The target is a dinitrogenase iron-molybdenum cofactor biosynthesis domain-containing protein from Methanobacteriales.

Target sequence: MKIAVASTDGKVIDLHFGDANRFLIFELEDGEGKFQEMREKTSIPLNNHQERWVASIDLINDCKAVLCNKIGDEPTIELRKLGIKPIQLDCDVKDAIEECSKHLLN

Starting minibinder sequence: SIVTAFKRQAYRYKARAIRTGDPILEILVVQLFVLILKLEKAIESGRATREQIQQLIRDIAAKIREILQEIRENRARRRAAGLQ

Here is the predicted structure of the unmutated complex.
Amino acid sequence: MKIAVASTDGKVIDLHFGDANRFLIFELEDGEGKFQEMREKTSIPLNNHQERWVASIDLINDCKAVLCNKIGDEPTIELRKLGIKPIQLDCDVKDAIEECSKHLLN
Amino acid sequence: SIVTAFKRQAYRYKARAIRTGDPILEILVVQLFVLILKLEKAIESGRATREQIQQLIRDIAAKIREILQEIRENRARRRAAGLQ
Repeated sequence: MKIAVASTDGKVIDLHFGDANRFLIFELEDGEGKFQEMREKTSIPLNNHQERWVASIDLINDCKAVLCNKIGDEPTIELRKLGIKPIQLDCDVKDAIEECSKHLLN
Repeated sequence: SIVTAFKRQAYRYKARAIRTGDPILEILVVQLFVLILKLEKAIESGRATREQIQQLIRDIAAKIREILQEIRENRARRRAAGLQ
């Protein structure tokens, strides 16, 4: 399964979902997580809060979960409608990937 | 150890998330495992202060309270929908 991570430098989950200009995509398989690619927004800057989180959703709509430091109520509702689990975390990316690979259900 | 006890408890909540298919509980369980890992690393490092360890334990306790609240709410939603 693919999961998206909102992180400035790939070390800590530090970004608000809507404010992230890029997402790190990991493939979780057999209890392991492997970095696959980085995806970036094509438009900068977006001046509308809704435009920002809509662009984030469009970028990661093939993922089963997104890991971020903060997320608003509106994007949370939209992600859940799409079957994408929004997981708010405050930890290292490595630790988050380790625990998701073990415990996130497919 | 306290870490082992918290992991055992977290596995019971994970089993419930699997049984009920509750995606909200699944997220809370992942968050709980992350907090337990943070506590484990803090203890193993030997560098964490007593205050840092106590805060992690409080954070774990708070997450467990959120889990118990979600279990109650999911049970109510399932009854309203005619599910078990």

All structures and binding outcomes here are computed predictions, not measurements.

## Round 1

Problem: In the starting binder, our first template, I18 rests against target L105. True or false: I to V at position 18 would boost predicted affinity?

Solution: False; predicted affinity stays about level, and the template is unchanged. V18 still touches L105, so this loop contact apparently does not need isoleucine's extra carbon.

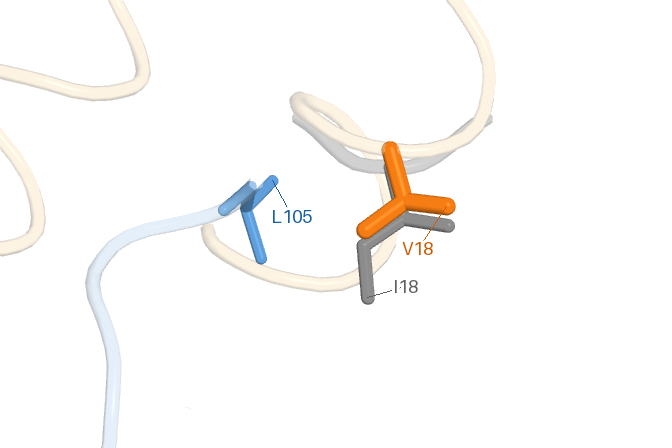
I to V at position 18 beside target L105, with the old side chain gray, the new one orange and the target blue. Here and below, any dashes link polar atoms that lie close in one sampled model; some don't hold up in repeat predictions, and the text doesn't count them.

## Round 2

Problem: Binder F33, on helix 2, lies against target H103. Does F to Q at position 33 make the modelled association less stable?

Solution: Yes, the modelled association becomes far less stable, and F33 stays. The variant cannot be placed reliably on the target, so its contacts are unknown. A flexible amide is probably a poor substitute for a flat ring against histidine.

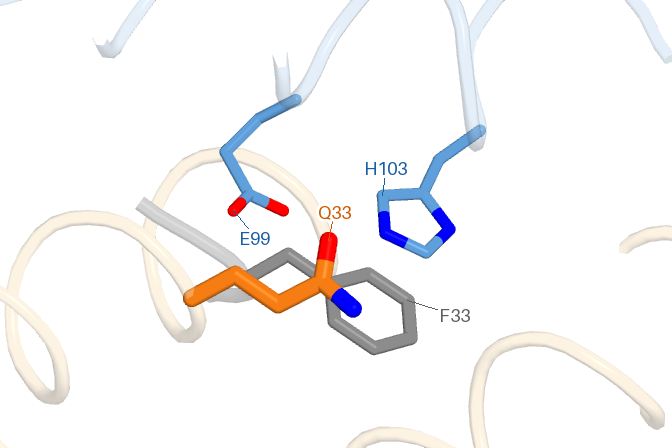
F to Q at position 33, with target E99 and H103.

## Round 3

Problem: Binder I27 touches target K85, P86 and I87, while binder L37 meets target D95 and E99. How would you characterise the combined effect of I to V at position 27 and L to R at position 37?

Solution: Favourable: predicted binding improves, and both mutations enter the template. V27 keeps K85 and I87 but leaves P86. R37 forms salt bridges with target D95, E98 and E99, despite the nearby positive charge of target K102. Arginine plausibly suits this acidic helix better than leucine, though neither mutation is tested alone.

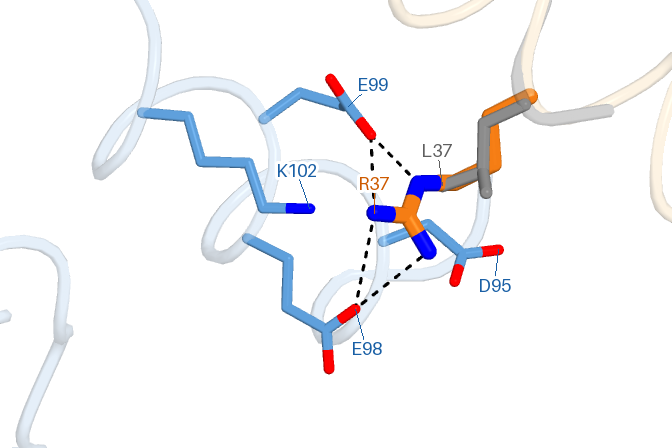
L to R at position 37, with target D95, E98, E99 and K102.

## Round 4

Problem: Binder V34 nestles among target L89, C91 and E99. What is V to F at position 34 likely to do to binding?

Solution: It is predicted to diminish binding greatly, so V34 stays. F34 touches L89 and C91 but not E99, and binder Q31 loses L89. The ring may be too large for this space between a target loop and helix.

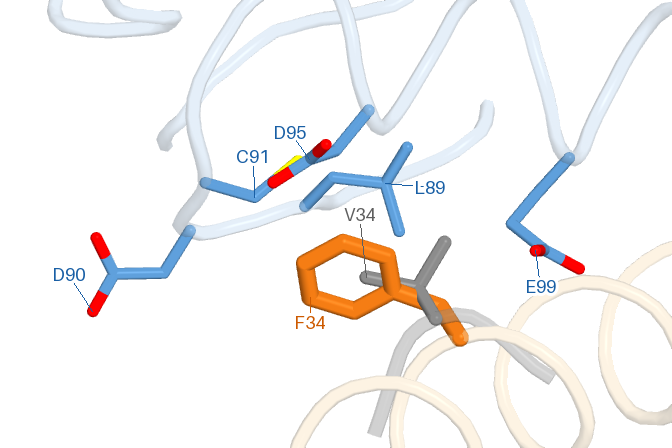
V to F at position 34, with target L89, D90, C91, D95 and E99.

## Round 5

Problem: Binder F33 shares target H103 with binder Y11. Is the variant with F to V at position 33 worse at binding than the template?

Solution: Yes, it is predicted to be far worse, and is dropped. V33 reaches target E99 and H103, but Y11 loses the histidine. A short, branched side chain seems unable to maintain the packing that the ring supports.

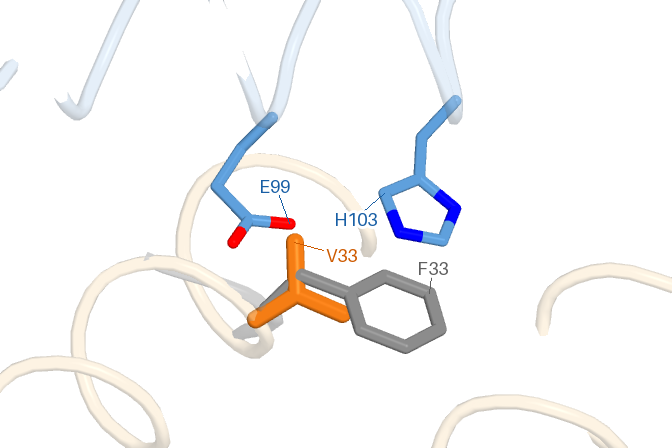
F to V at position 33, with target E99 and H103.

## Round 6

Problem: Binder Q31 hydrogen-bonds to the backbone of target Q88 and touches L89; binder K38 hydrogen-bonds to the backbone of target D90. Does Q to Y at position 31, with K to L at position 38, help or hurt?

Solution: It hurts predicted binding, and neither mutation is kept. Y31 lies against Q88 and L89, and L38 against target D95, but the backbone hydrogen bonds disappear, as does binder R37's salt bridge to target E98. Packing probably fails to repay those polar losses, though the mutations' shares cannot be separated.

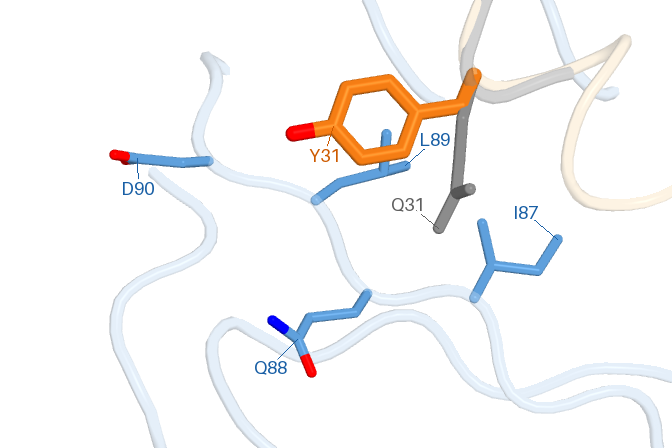
Q to Y at position 31, with target I87, Q88, L89 and D90.

## Round 7

Problem: Binder V27 sits against K85 and I87 on a target strand. True or false: V to W at position 27 would raise predicted affinity?

Solution: False; predicted affinity falls sharply, and V27 remains. W27 keeps those neighbours and adds target R80 and P86. Touching more residues need not mean fitting better: the bulky indole may keep helix 2 from settling against the strand.

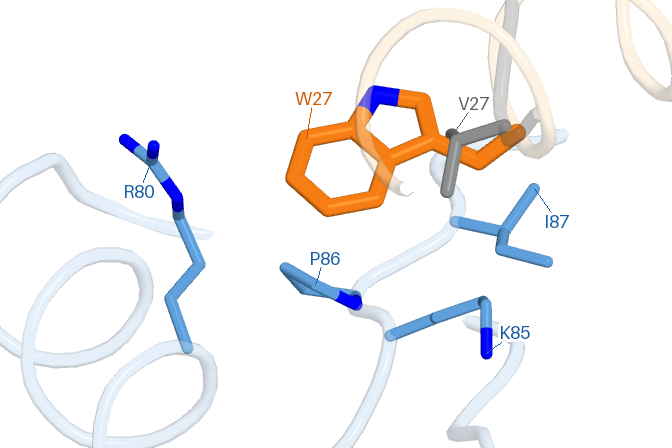
V to W at position 27, with target R80, K85, P86 and I87.

## Round 8

Problem: Binder K14, on helix 1, hydrogen-bonds to target H103 and the backbone of K102; binder V27 touches target K85 and I87. Do K to N at position 14 and V to I at position 27 together destabilise the modelled association?

Solution: Yes, the modelled association is much less stable, and the template stands. N14 only grazes H103, while I27 regains target P86. Binder V30 loses H103, and binder Q31 loses target L89. Because the starting binder accommodates I27, asparagine's short reach is the likelier cause, though this is not isolated.

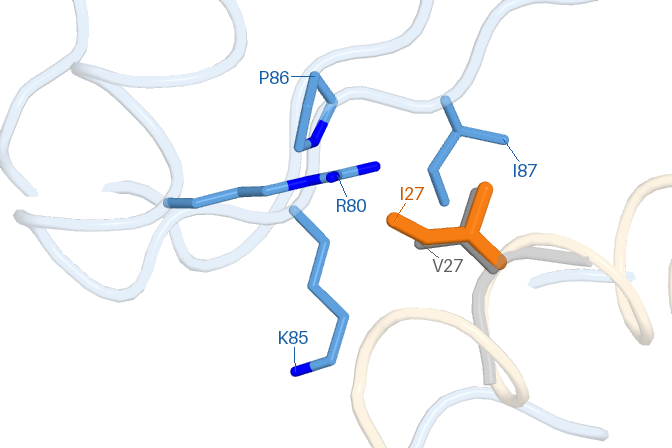
V to I at position 27, with target R80, K85, P86 and I87.

## Round 9

Problem: Binder I18 contacts target L105. How would you characterise the effect of I to W at position 18 on binding?

Solution: Neutral: predicted binding is essentially unaltered, so I18 stays. W18 still meets L105, and binder K38 gains a contact with target C91. With valine and tryptophan both tolerated, size appears to matter little here.

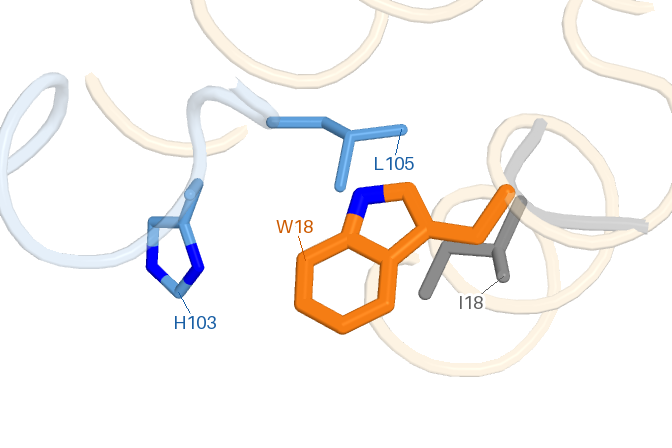
I to W at position 18, with target H103 and L105.

## Round 10

Problem: Binder E26 touches target K85, L104 and L105, forming a salt bridge with K85 and a hydrogen bond to the L105 backbone. What is E to D at position 26 likely to do to binding?

Solution: It is predicted to enhance binding, and D26 joins the template. Aspartate keeps the salt bridge and hydrogen bond but leaves L104, while binder P23 now meets K85. The shorter acid may let the start of helix 2 sit closer to the target.

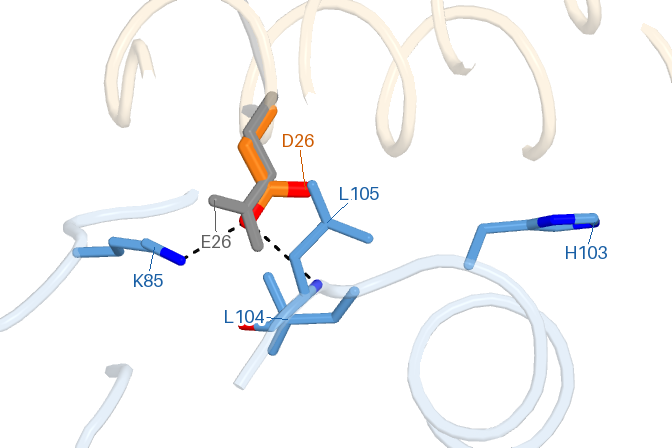
E to D at position 26, with target K85, H103, L104 and L105.

## Round 11

Problem: Binder F33 still leans on target H103. Does the variant with F to L at position 33 bind worse than the new template?

Solution: Yes, predicted binding is worse, and F33 is retained. L33 also touches H103, so the contacts alone do not explain the loss. Leucine may supply some of the needed hydrophobic bulk while lacking a flat aromatic face.

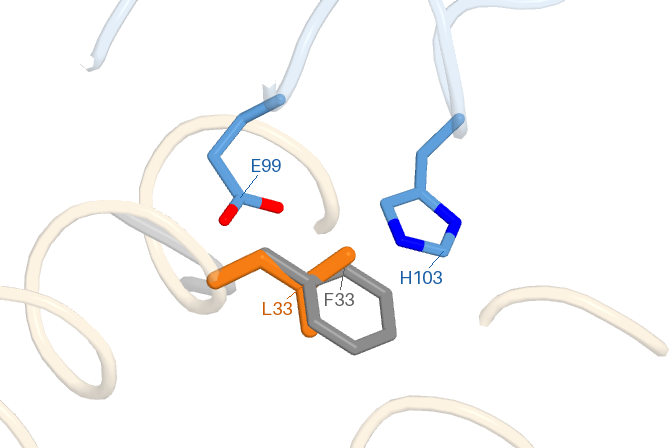
F to L at position 33, with target E99 and H103.

## Round 12

Problem: Binder F33 contacts target H103, and binder R37 pairs with target D95, E98 and E99. Does F to N at position 33, with R to H at position 37, help or hurt?

Solution: It hurts predicted binding badly, and both are discarded. N33 touches H103, but binder Y11 no longer does. H37 hydrogen-bonds to D95 and makes none of arginine's salt bridges. Losing the phenyl ring and losing the positive charge could each contribute.

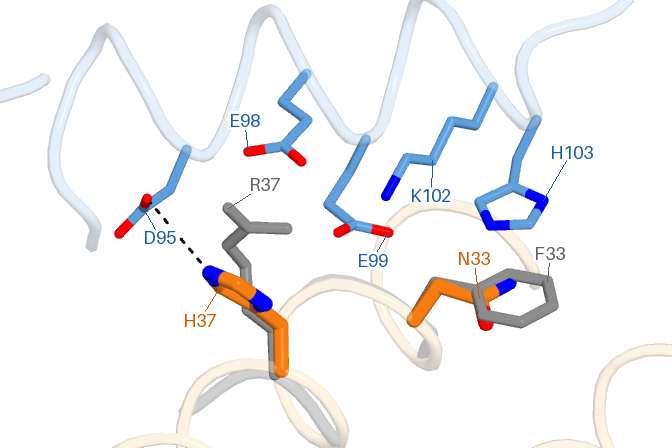
F to N at position 33 and R to H at position 37, with target D95, E98, E99, K102 and H103.

## Round 13

Problem: Binder V27 rests on target K85 and I87. True or false: V to Y at position 27 would boost computed affinity?

Solution: False; computed affinity drops steeply, and V27 stays. Y27 hydrogen-bonds to target R80 and keeps I87, but both it and binder P23 lose K85. As with tryptophan, a large ring seems to disturb how the helix seats on this strand.

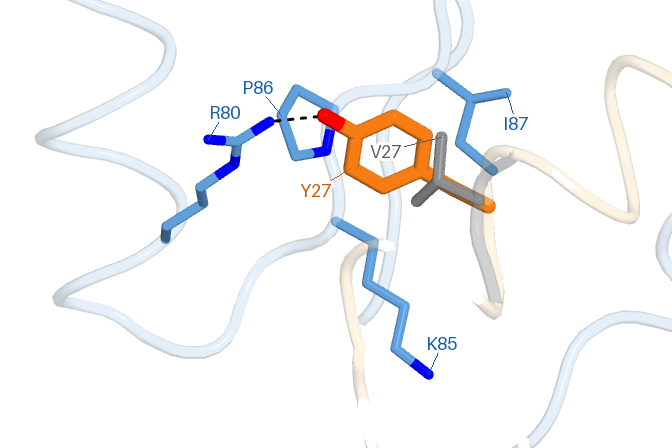
V to Y at position 27, with target R80, K85, P86 and I87.

## Round 14

Problem: Binder I18 touches target L105, while binder D26 hydrogen-bonds to that residue's backbone and pairs with target K85. Do I to R at position 18 and D to L at position 26 make the predicted complex less stable?

Solution: Yes, predicted stability declines, and the template holds. R18 hydrogen-bonds to the target backbone at H103, L104 and N106. L26 touches L104 but loses aspartate's polar contacts; binder P23 also leaves K85, and binder V30 leaves H103. Removing the acid plausibly outweighs the new bonds, though arginine may carry its own cost.

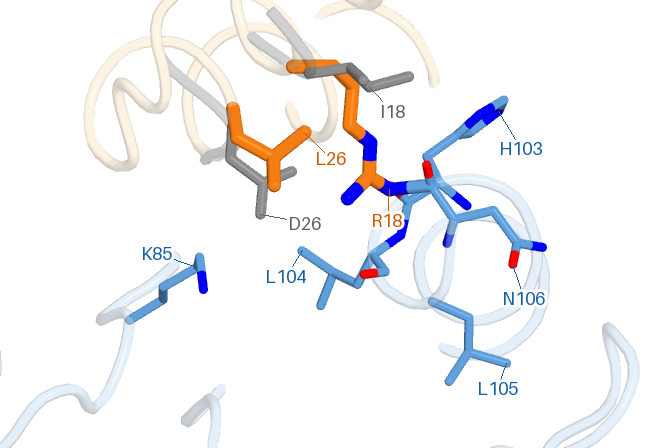
I to R at position 18 and D to L at position 26, with target K85, H103, L104, L105 and N106.

## Round 15

Problem: Binder K14 hydrogen-bonds to target H103 and the K102 backbone, and binder I24 touches target R80. How would you characterise K to Q at position 14 together with I to Y at position 24?

Solution: Unfavourable: predicted binding suffers greatly, and neither is adopted. Q14 still bonds to H103, but its backbone partner switches from K102 to H103. Y24 stays against R80, while binder P23 loses target K85. Lysine's charge may suit the exposed carbonyls at the end of the target helix, or tyrosine may crowd its site; this pair cannot tell us which.

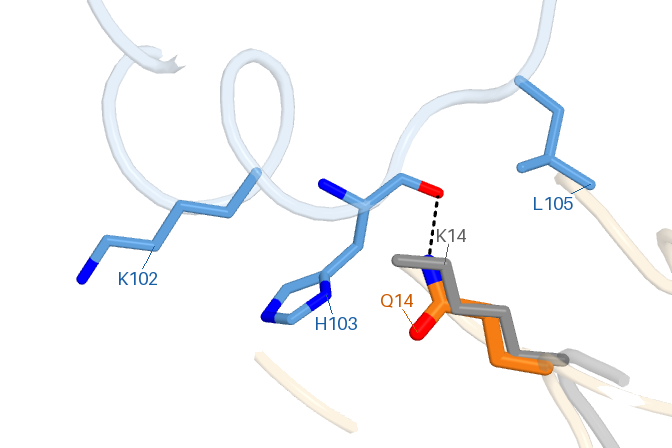
K to Q at position 14, with target K102, H103 and L105.

## Round 16

Problem: Binder F33 presses on target H103, with target E99 nearby. What is F to R at position 33 likely to do to binding?

Solution: It is expected to diminish binding, so F33 stays. R33 forms a salt bridge with E99 and a hydrogen bond to H103, and binder R37 is no longer close to target K102. However, binder Y11 and V30 both lose H103, suggesting that packing around the histidine is worth more than these polar gains.

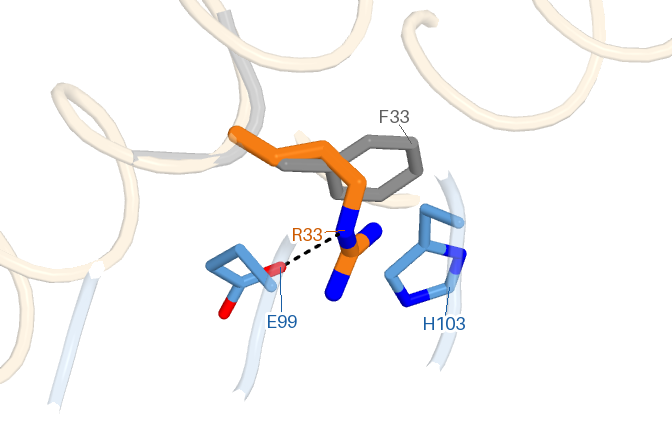
F to R at position 33, with target E99 and H103.

## Round 17

Problem: Binder V34 contacts target L89, C91 and E99. Is the variant with V to K at position 34 worse at binding than the template?

Solution: Yes, predicted binding is far worse, and V34 remains. No trustworthy arrangement of the complex emerges, so new contacts cannot be assigned. A long, charged side chain probably fits poorly in this partly hydrophobic space, even with E99 close by.

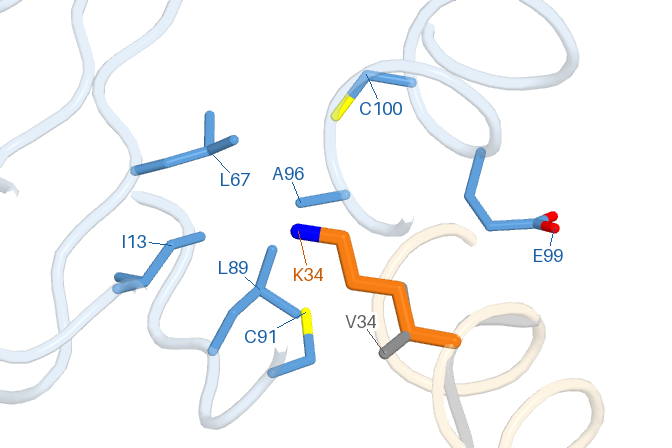
V to K at position 34, laid onto the template's pose, with target I13, L67, L89, C91, A96, E99 and C100.

## What the predictions favour

The best design is the template from round 10, predicted to bind far better than the start. It carries E to D at position 26, I to V at position 27 and L to R at position 37.

Final sequence: SIVTAFKRQAYRYKARAIRTGDPILDVLVVQLFVLIRKLEKAIESGRATREQIQQLIRDIAAKIREILQEIRENRARRRAAGLQ

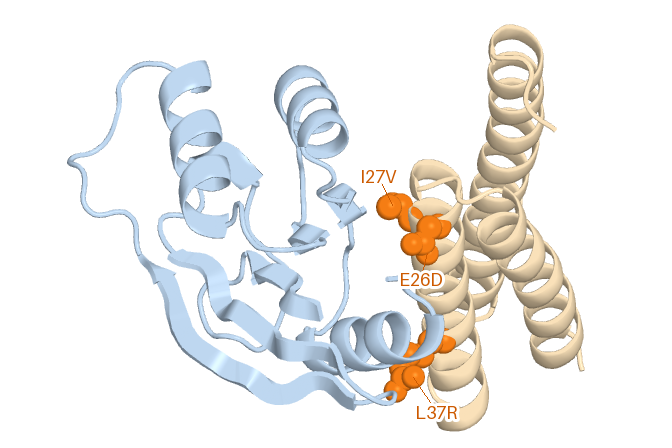
The final complex, with the target pale blue, the binder pale orange and the side chains that differ from the start as orange spheres.

Binder helix 2 carries most of the interface. The predictions favour compact hydrophobic side chains at binder position 27, against target K85 and I87, and position 34, against target L89, C91 and E99; valine serves at both. At position 33, phenylalanine outperforms every replacement tried, surrounding target H103 together with binder Y11, K14 and V30.

Around this core, the predictions favour a short acid at binder position 26 for target K85 and the L105 backbone. Paired mutations also suggest keeping binder R37 for the target's acidic D95, E98 and E99, and binder K14, Q31 and K38 for hydrogen bonds to the target backbone. Binder K41 pairs with target D95 but is never varied, while binder position 18 accepts both smaller and larger hydrophobic residues.

The predictions disfavour large rings at binder positions 27 and 34, lysine at 34, loss of the ring at 33, and combinations that trade salt bridges or backbone hydrogen bonds for packing alone.